Designing a nanobody against a Nitrospirota FeS cluster biogenesis domain-containing protein

Target: MNTPDTTTPAPVVTLSESAVKEVKRLINVQGMTEGGLRLGVKGGGCSGLSYTINFDDKIGQYDAVYDIEGIKVIVDAKSAIYLQGTQLDFQKDLMGGQFKFVNPNANKTCGCGESFSA

Starting nanobody binder, numbered sequentially rather than by an antibody scheme: DVQLVESGGGSVQAGGSLRLSCAASGKTLRLAIMGWFRQAPGKEREGVAAGSRYYGNRYYADSVKGRFTVSLDNAENTVYLQMNSLKPEDTALYYCAASTEIIIGRIGDDDMDYWGQGTQVTVSS

Folding the sequences together gives this model.
Amino acid sequence: MNTPDTTTPAPVVTLSESAVKEVKRLINVQGMTEGGLRLGVKGGGCSGLSYTINFDDKIGQYDAVYDIEGIKVIVDAKSAIYLQGTQLDFQKDLMGGQFKFVNPNANKTCGCGESFSA
Amino acid sequence: DVQLVESGGGSVQAGGSLRLSCAASGKTLRLAIMGWFRQAPGKEREGVAAGSRYYGNRYYADSVKGRFTVSLDNAENTVYLQMNSLKPEDTALYYCAASTEIIIGRIGDDDMDYWGQGTQVTVSS
């Protein structure tokens, strides 16, 4: 009887079923066979945080890499701090859809500079 | 590895219309957002309009809603800005911009990976 190894760390971020489906669709549309889903956070201070989703074939020395439902998910060390405990979701609507990070503790933005909401 | 080339700028009387075009070339398959920024003399560059290449989402600055329309032709890798009911306040250098990232939250000029050279729009009263 094999004893399972219980030291495997949980991913800092999770993906909903709908997000998994949409990520796989986008990977296929872009023709990627190697690489993964990079999740990141940029901004801060008065402007608030913006989440980023990119398809990336490069893994740096300080990246955390997870296998989530067959998707290679890549998070750099700085972004991991902000993404801890969040879930990537995809919400389809009649006009298309959008990705969303569900994080109840980090949703404030402010209007520094010129921009528009995504 | 992506080049953006704007066209369609010029001079027009207030109340008039112009249509800007921006063609992308190079490694365009991964562009996720294309859009328009503008900079008037003595002002910071501001976002005008943008569209998702993956979804039907379109975004507008409050100052242009109802007057400007952004559209995308993904087959031609081109983004357009139809500008109607132009005002002297719309006078600016208009830049095409694009990003490879899907961005959730505020989209600003520091989020764009590629920029065009700009095309001048002048609206006389």
């Amino acid at each position: 009887m094999n004893t399972p190894d219980t030291t495997t760390p949980a991913p800092v971020v999770t993906l909903s079923e709908s997000a998994v489906k949409e990520v796989k669709r986008l990977i296929n549309v872009q023709g990627m066979t190697e690489g993964g889903l990079r999740l990141g956070v940029k901004g801060g201070g008065c402007s608030g945080l913006s989440y980023t989703i990119n398809f990336d074939d490069k893994i740096g020395q300080y990246d955390a890499v997870y296998d989530i439902e067959g998707i290679k998910v890549i998070v750099d060390a700085k972004s991991a701090i902000y993404l801890q405990g969040t879930q990537l979701d995809f919400q389809k609507d009649l006009m298309g859809g959008q990705f969303k990070f569900v994080n109840p503790n980090a949703n404030k933005t402010c209007g520094c500079g010129e921009s528009f909401s995504a | 590895d992506v080049q953006l080339v704007e066209s369609g700028g010029g001079s027009v009387q207030a109340g008039g219309s112009l249509r800007l075009s921006c063609a992308a070339s190079g490694k365009t398959l991964r562009l996720a957002i294309m859009g328009w920024f503008r900079q008037a003399p003595g002002k910071e560059r501001e976002g005008v309009a943008a569209g998702s290449r993956y979804y039907g989402n379109r975004y507008y600055a409050d100052s242009v809603k109802g007057r400007f329309t952004v559209s995308l032709d993904n087959a031609e890798n081109t983004v357009y800005l139809q500008m109607n009911s132009l005002k002297p306040e719309d006078t600016a250098l208009y830049y095409c911009a694009a990003s490879t990232e899907i961005i959730i939250g505020r989209i600003g000029d520091d989020d764009m990976d590629y920029w065009g050279q700009g095309t001048q729009v002048t609206v006389s009263s």

Every structure and effect described here comes from a computer prediction of the interface, not from measurement.

1. Q: In the binder's CDR3, Ile103 grazes target Ser50 and Tyr51, and the backbone of Arg106 hydrogen-bonds to target Ser50. Does Ile103→Val + Arg106→Ser raise, lower or preserve predicted binding? A: It lowers it sharply, so the starting design remains the incumbent. Val103 only brushes target Phe99, and Ser106 target Ser115. The bond to Ser50 is gone, perhaps because the loop sits differently, though either replacement could be responsible.

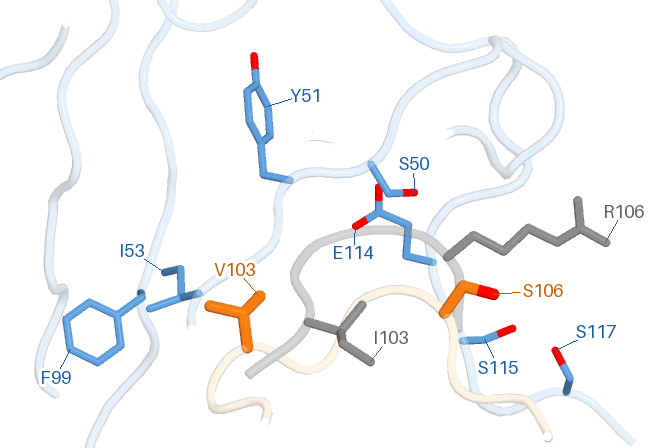
Arg106→Ser and Ile103→Val near target Ser50, Tyr51, Phe99 and Ser115, with old side chains gray, new ones orange and target residues blue. These views use one predicted model apiece and draw its polar contacts as dashes; the text goes by what most predictions agree on, which may be fewer bonds.

2. Q: Binder Ile104 pairs backbones with target Tyr51 and rests against Tyr51, Phe99 and Phe101. Ile103 lies beside it, and CDR2's Tyr59 skims the target's tail. Does Tyr59→Trp + Ile103→Thr + Ile104→Val enhance predicted binding? A: No, it reduces it. The binder shifts, and although Thr103 reaches target Phe99, neither Val104 nor Trp59 holds a contact. Valine may be too short for that aromatic cluster.

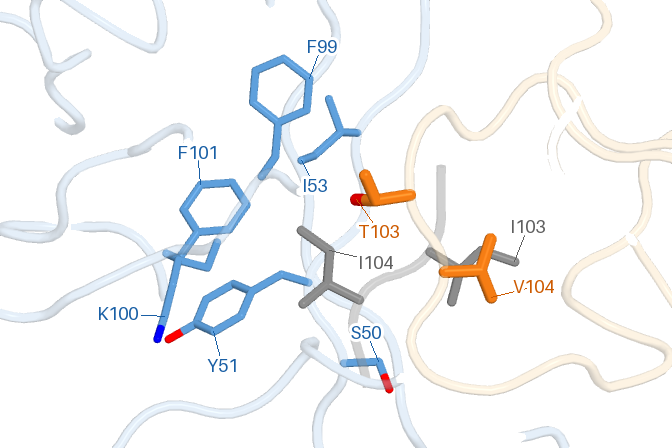
Ile104→Val and Ile103→Thr near target Tyr51, Phe99 and Phe101.

3. Q: Binder Tyr55, in CDR2, hydrogen-bonds to target Glu22 and lies against Phe90, Gly97 and Phe99. Binder Leu29 and Thr100 graze target Gln30 and Asn54, respectively. Does Leu29→Gly + Tyr55→Gly + Thr100→Val make the binder less effective? A: Yes, it is predicted to be less effective. Gly29 and Val100 stay marginal, while Gly55 merely skims target Met95 and Gly97. CDR3 trades some contacts for others, but losing the ring and its hydroxyl is the likeliest cost.

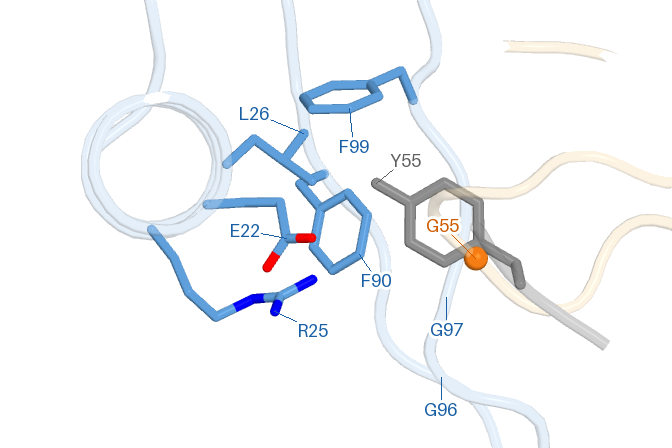
Tyr55→Gly near target Glu22, Phe90, Gly97 and Phe99.

4. Q: Binder Tyr55 bridges target Glu22 and the nearby phenylalanines, while CDR3's Asp111 forms a salt bridge with target Lys42. How would binding shift with Tyr55→Asn + Asp111→Ile? A: It is predicted to weaken greatly. No reliable complex emerges, so there are no new contacts to read. Removing an aromatic anchor and a charge pair together is a plausible cause.

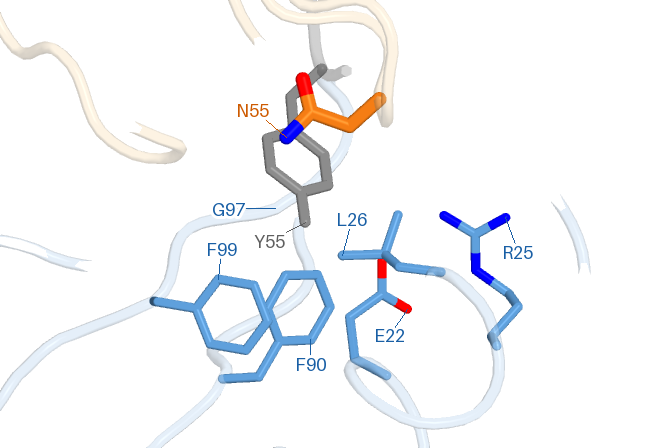
Tyr55→Asn near target Glu22, Leu26, Phe90 and Phe99.

5. Q: In CDR1, binder Arg30 hydrogen-bonds to the backbone of target Phe55, while binder Tyr55 holds target Glu22. Does Arg30→Leu + Tyr55→Ser raise, lower or preserve predicted binding? A: It lowers it greatly. Leu30 has no side-chain donor and just brushes target Gln30, and Ser55 skims target Gly97 and Gln98. Like glycine and asparagine, serine probably cannot fill the tyrosine's space, though none is tested alone.

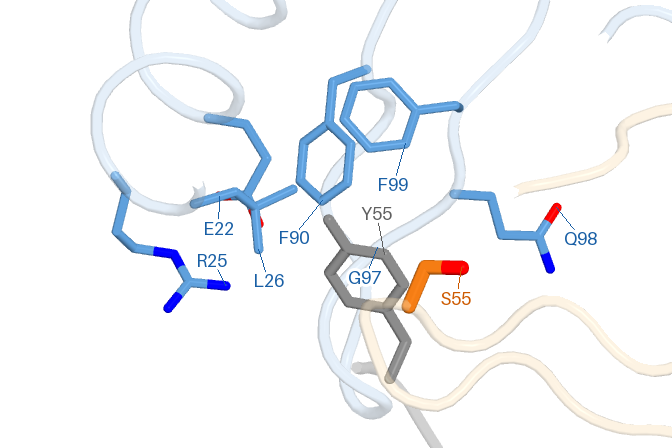
Tyr55→Ser near target Glu22, Gly97, Gln98 and Phe99.

6. Q: Binder Tyr54 leans on target Leu26 and hydrogen-bonds to Gln30. Binder Ile102 pairs backbones with target Ile53 and nestles against Ile53 and Phe99, while binder Gly108 has no lasting contact. Does Tyr54→Ile + Ile102→Pro + Gly108→Asn enhance predicted binding? A: No, it reduces it severely, and the binder finds no convincing placement. Proline lacks the amide hydrogen used in strand pairing, and isoleucine lacks tyrosine's hydroxyl, so both are suspects.

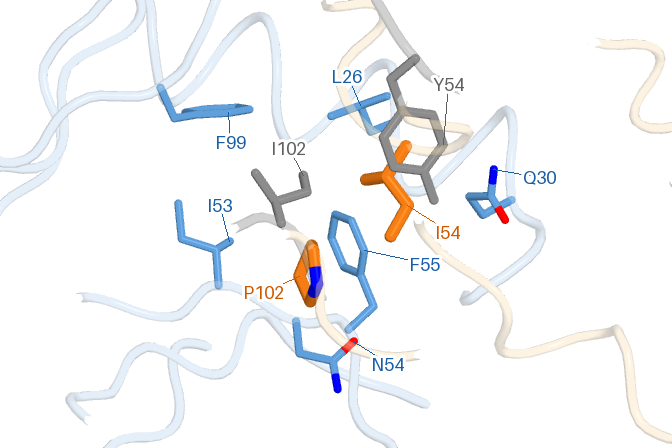
Ile102→Pro and Tyr54→Ile near target Leu26, Gln30, Ile53 and Phe99.

7. Q: Binder Asn57 grazes target Gly97, binder Tyr59 skims target Phe116 to Ala118, and binder Gly108 is free of the target. Does Asn57→Gln + Tyr59→Gly + Gly108→Leu make the binder less effective? A: No, it is predicted to be more effective, and this mutant becomes the incumbent. Gln57 hydrogen-bonds to the backbone of target Gly97, while Gly59 and Leu108 add no firm contact. Glutamine's extra methylene may supply the reach, although the three replacements share the result.

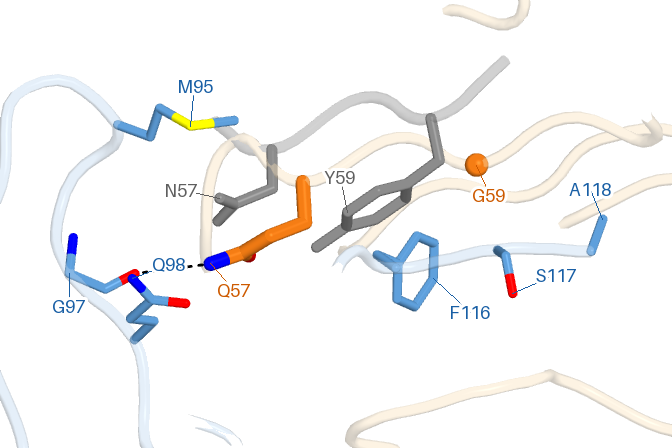
Tyr59→Gly and Asn57→Gln near target Gly97, Phe116, Ser117 and Ala118.

8. Q: Binder Ile104 sits among target Tyr51, Phe99 and Phe101, and binder Arg106 bonds through its backbone to target Ser50. How would binding shift with Ile104→Thr + Arg106→Glu? A: It would likely weaken a great deal. Thr104 keeps target Phe99 but loses the pairing with Tyr51, and Glu106 only brushes target Ser115 and Ser117. As with valine, a shorter side chain at 104 may seat the strand poorly.

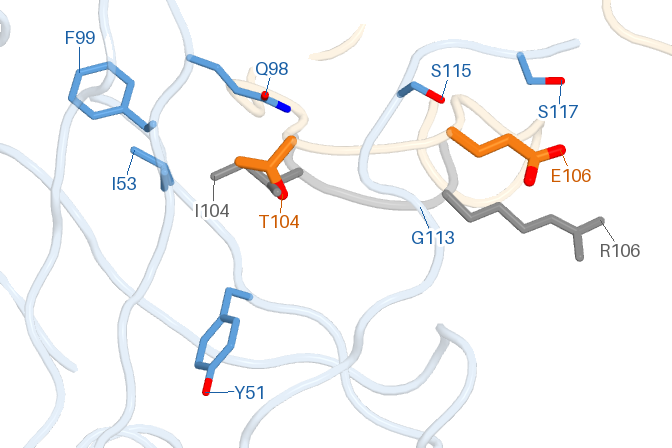
Ile104→Thr and Arg106→Glu near target Tyr51, Phe99, Ser115 and Ser117.

9. Q: Binder Gly59 skims the target's tail, Ile102 lies against target Ile53 and Phe99, and binder Ile107 rests on target Phe116. Does Gly59→Asp + Ile102→His + Ile107→Val raise, lower or preserve predicted binding? A: It lowers it sharply. His102 keeps target Ile53 and gains Leu26 and Gln30, but leaves Phe99. The binder shifts, Asp59 and Val107 hold nothing, and Gln57 loses its bond. The new contacts apparently cannot repay the lost hydrophobic ones.

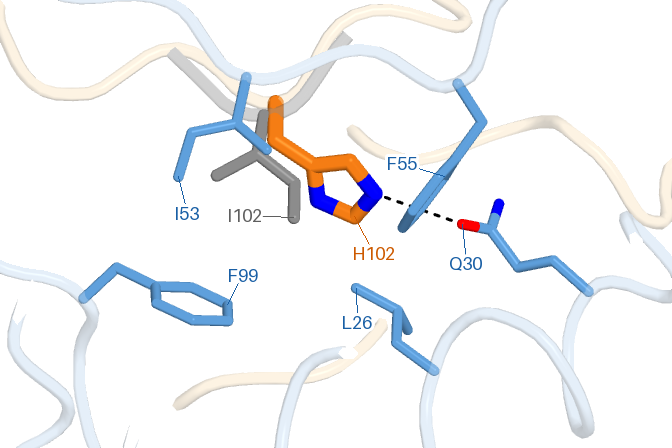
Ile102→His near target Leu26, Gln30, Ile53 and Phe99.

10. Q: Binder Ile102 and Ile107 cover target Phe99 and Phe116, respectively, while binder Asp110 has no regular partner. Does Ile102→Gly + Ile107→Met + Asp110→Ile enhance predicted binding? A: No, it reduces it greatly. Gly102 bonds through its backbone to target Ile53 and Asn54, but Met107 and Ile110 find no partner. The binder moves, gaining salt bridges from Arg30 while Tyr54 and Tyr55 lose their hydrogen bonds. Backbone pairing at 102 seems insufficient without side-chain packing.

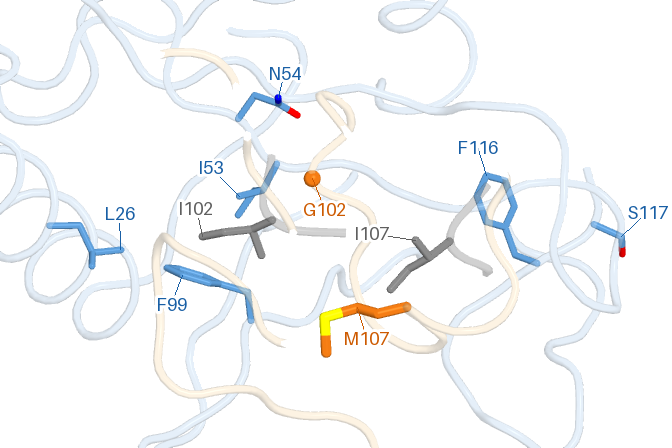
Ile102→Gly and Ile107→Met near target Ile53, Asn54, Phe99 and Phe116.

11. Q: Binder Ala32, in CDR1, makes no lasting contact, and binder Arg106 has its backbone bond to target Ser50. Does Ala32→Ser + Arg106→Pro make the binder less effective? A: No, it is predicted to be about equally effective, and the incumbent stays. Ser32 remains uninvolved, and Pro106 keeps the bond, presumably through its carbonyl. Arginine's charge therefore looks dispensable, and the failures with serine and glutamate may reflect loop shape or the accompanying replacements.

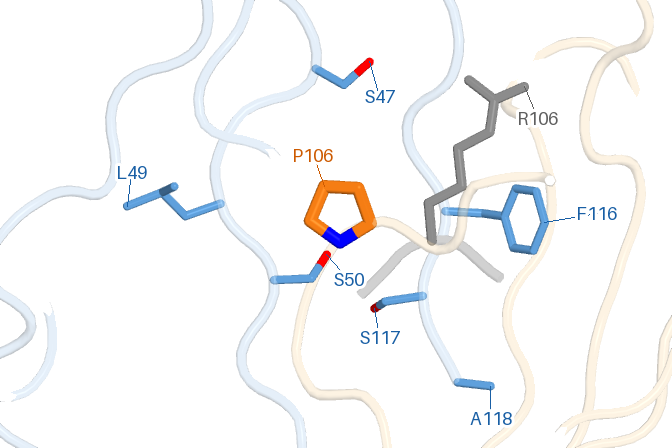
Arg106→Pro near target Ser47, Leu49, Ser50 and Phe116.

12. Q: Binder Ala50 and Ile107 both rest on target Phe116, and binder Gly105 grazes target Ser50, Phe116 and Ser117. How would binding shift with Ala50→Asp + Gly105→Asp + Ile107→Met? A: It would probably weaken greatly. Asp50 and Met107 lose Phe116, and Asp105 bonds to the backbone of target Ser115 but presses against the like-charged Glu114. The binder shifts, and CDR2 loses bonds to target Met95 and Gly97. Repulsion and lost hydrophobic cover may both contribute.

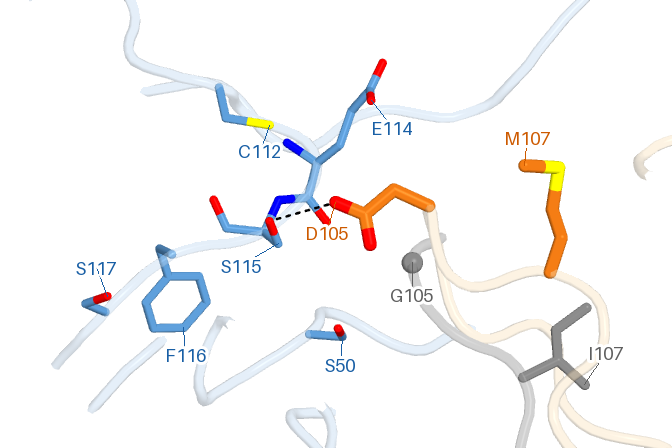
Gly105→Asp and Ile107→Met near target Glu114, Ser115 and Phe116.

13. Q: In the incumbent, Arg30 leans on target Met32, binder Ser52 has no lasting contact, and binder Ile102 sits against target Ile53 and Phe99. Does Arg30→Trp + Ser52→Phe + Ile102→Asn raise, lower or preserve predicted binding? A: It lowers it severely, leaving no trustworthy pose. Polar asparagine probably suits the hydrophobic site poorly, but the two bulky additions could also disturb the loops.

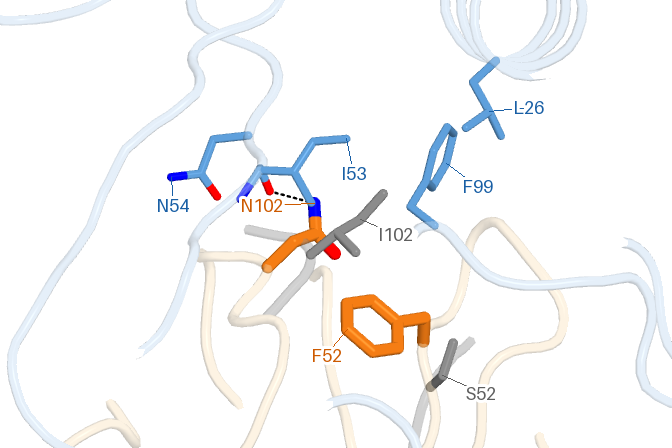
Ile102→Asn and Ser52→Phe near target Leu26, Ile53 and Phe99.

14. Q: Binder Glu101 forms a salt bridge with target Lys42 and lies against Thr52 and Asn54. Binder Arg106 bonds to target Ser50, and Gly59 skims the target's tail. Does Gly59→Tyr + Glu101→Thr + Arg106→His enhance predicted binding? A: Yes, it enhances it, giving a new incumbent. Thr101 keeps target Thr52 and hydrogen-bonds to Asn54, and the His106 backbone bonds to both Ser50 and Lys42. Binder Asp111 settles against Lys42, while the restored Tyr59 holds no contact. These gains may outweigh the lost salt bridge, though no replacement is isolated.

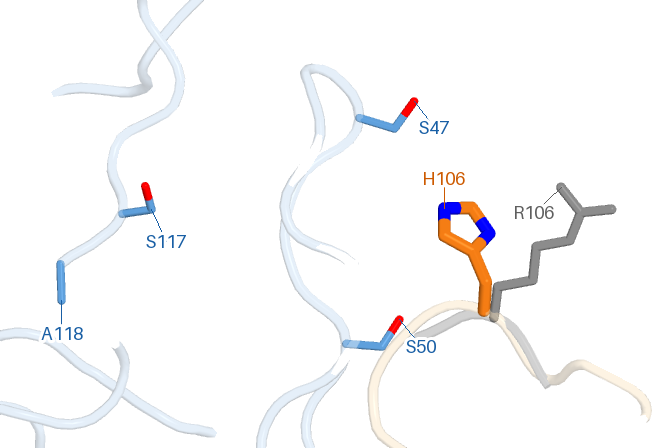
Arg106→His near target Ser47, Ser50, Ser117 and Ala118.

15. Q: Binder Leu29 now rests on target Gln30, binder Thr101 engages target Thr52 and Asn54, and CDR3's Asp113 has no regular partner. Does Leu29→Ser + Thr101→Gly + Asp113→Asn make the binder less effective? A: Yes, it is predicted to be far less effective. Ser29 and Gly101 only graze the target, and Asn113 stays clear. The binder shifts, and Ile104 loses its pairing with target Tyr51. Flexible glycine may loosen the CDR3 strand.

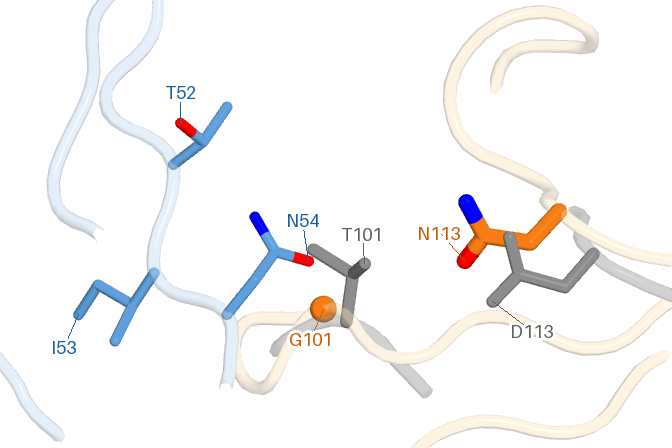
Thr101→Gly and Asp113→Asn with target Thr52, Ile53 and Asn54.

16. Q: Binder Leu108 brushes target Lys42, and binder Asp113 has no lasting contact. How would binding shift with Leu108→Glu + Asp113→Asn? A: It would probably strengthen, and this mutant becomes the incumbent. Glu108 lightly touches target Lys42, Gly44 and Gly45, Asn113 stays clear, and binder Thr101 gains packing against target Asn54. Attraction to the lysine may help, but no new salt bridge appears, and the contacts hardly explain the gain. Asn113 now looks an unlikely culprit in the previous mutant.

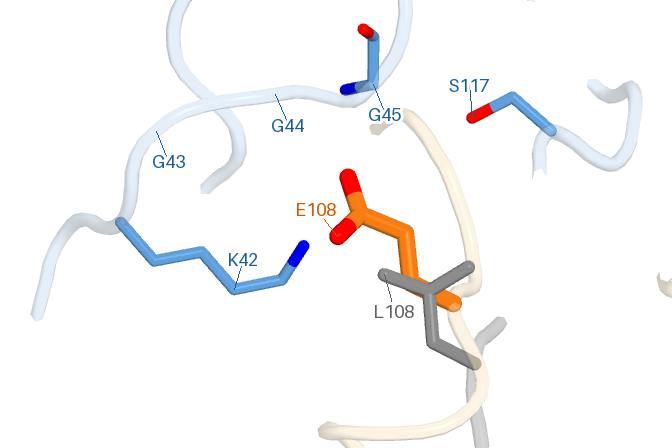
Leu108→Glu near target Lys42, Gly43, Gly44 and Gly45.

17. Q: Binder Gly105 grazes target Ser50, Gly113 and Ser115, and binder Glu108 hovers by target Lys42. Does Gly105→Tyr + Glu108→Thr raise, lower or preserve predicted binding? A: It lowers it sharply. Tyr105 meets target Glu114, Thr108 holds nothing, and the binder shifts, pulling Thr101 off target Thr52 and Tyr55 off Gly97. Aspartate at 105 also came with a shift, suggesting little room for a side chain.

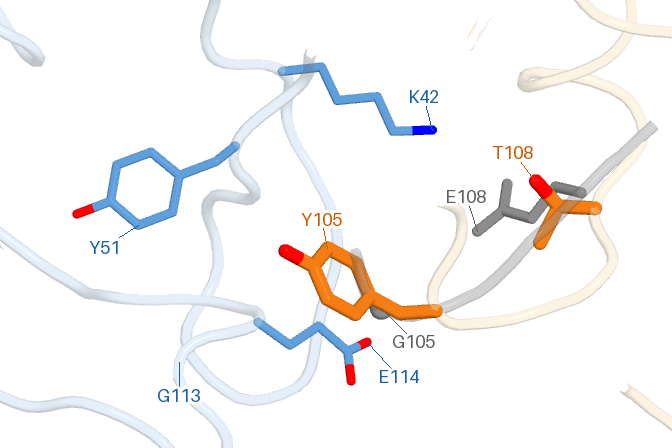
Gly105→Tyr and Glu108→Thr near target Lys42, Tyr51 and Glu114, with the old binder laid onto the new pose.

18. Q: Binder Arg58, in CDR2, brushes target Glu114, and binder Ile103 grazes target Lys42, Ser50 and Tyr51. Does Arg58→Pro + Ile103→Thr enhance predicted binding? A: No, it reduces it greatly, and no dependable complex forms. Such faint contacts do not explain the loss. Proline may distort CDR2, or Ile103 may support the shape of CDR3.

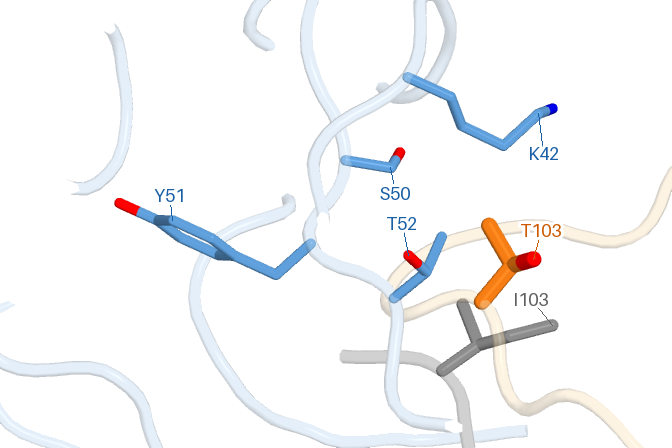
Ile103→Thr near target Lys42, Ser50, Tyr51 and Thr52.

The best design overall is mutant 16, which carries Asn57→Gln + Glu101→Thr + Arg106→His + Gly108→Glu + Asp113→Asn relative to the start. It is predicted to bind far better, with a confidently modelled interface.

Final binder: DVQLVESGGGSVQAGGSLRLSCAASGKTLRLAIMGWFRQAPGKEREGVAAGSRYYGQRYYADSVKGRFTVSLDNAENTVYLQMNSLKPEDTALYYCAASTTIIIGHIEDDDMNYWGQGTQVTVSS

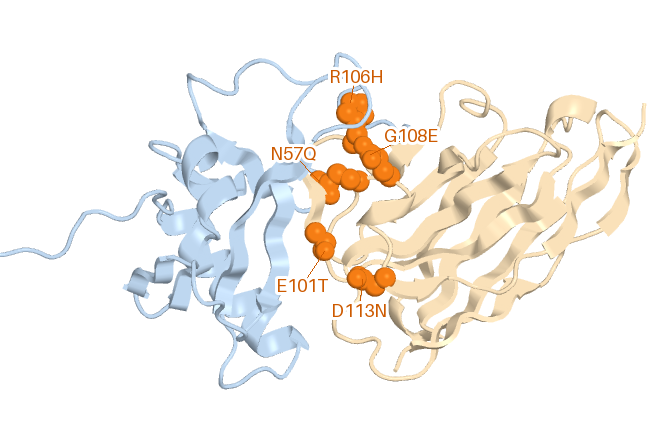
The final complex, with the target pale blue, the binder pale orange and side chains that differ from the start as orange spheres.

What does this target want from a binder? The predictions favor a CDR3 strand paired with target Tyr51 and Ile53, with isoleucines at binder positions 102 and 104 filling the hydrophobic surface around target Phe99. They favor threonine at 101 against target Thr52 and Asn54, glycine at 105, and a backbone at 106 that reaches target Ser50, as it does with histidine. Binder Ala50 and Ile107 cover target Phe116, and binder Asp111 pairs with target Lys42, with Glu108 nearby.

In CDR2, they favor tyrosines at 54 and 55, which combine ring packing with hydrogen bonds to target Gln30 and Glu22, and glutamine at 57 to reach the target's Gly97 backbone. In CDR1, Leu29 and Arg30 rest on target Gln30, and the arginine bonds to the backbone of target Phe55.

The predictions disfavor small residues at binder position 55, shorter or polar substitutes for the CDR3 isoleucines, glycine at 101, and bulk or negative charge at 105. Since every mutant combines replacements, these preferences are inferences, firmest where several mutants agree.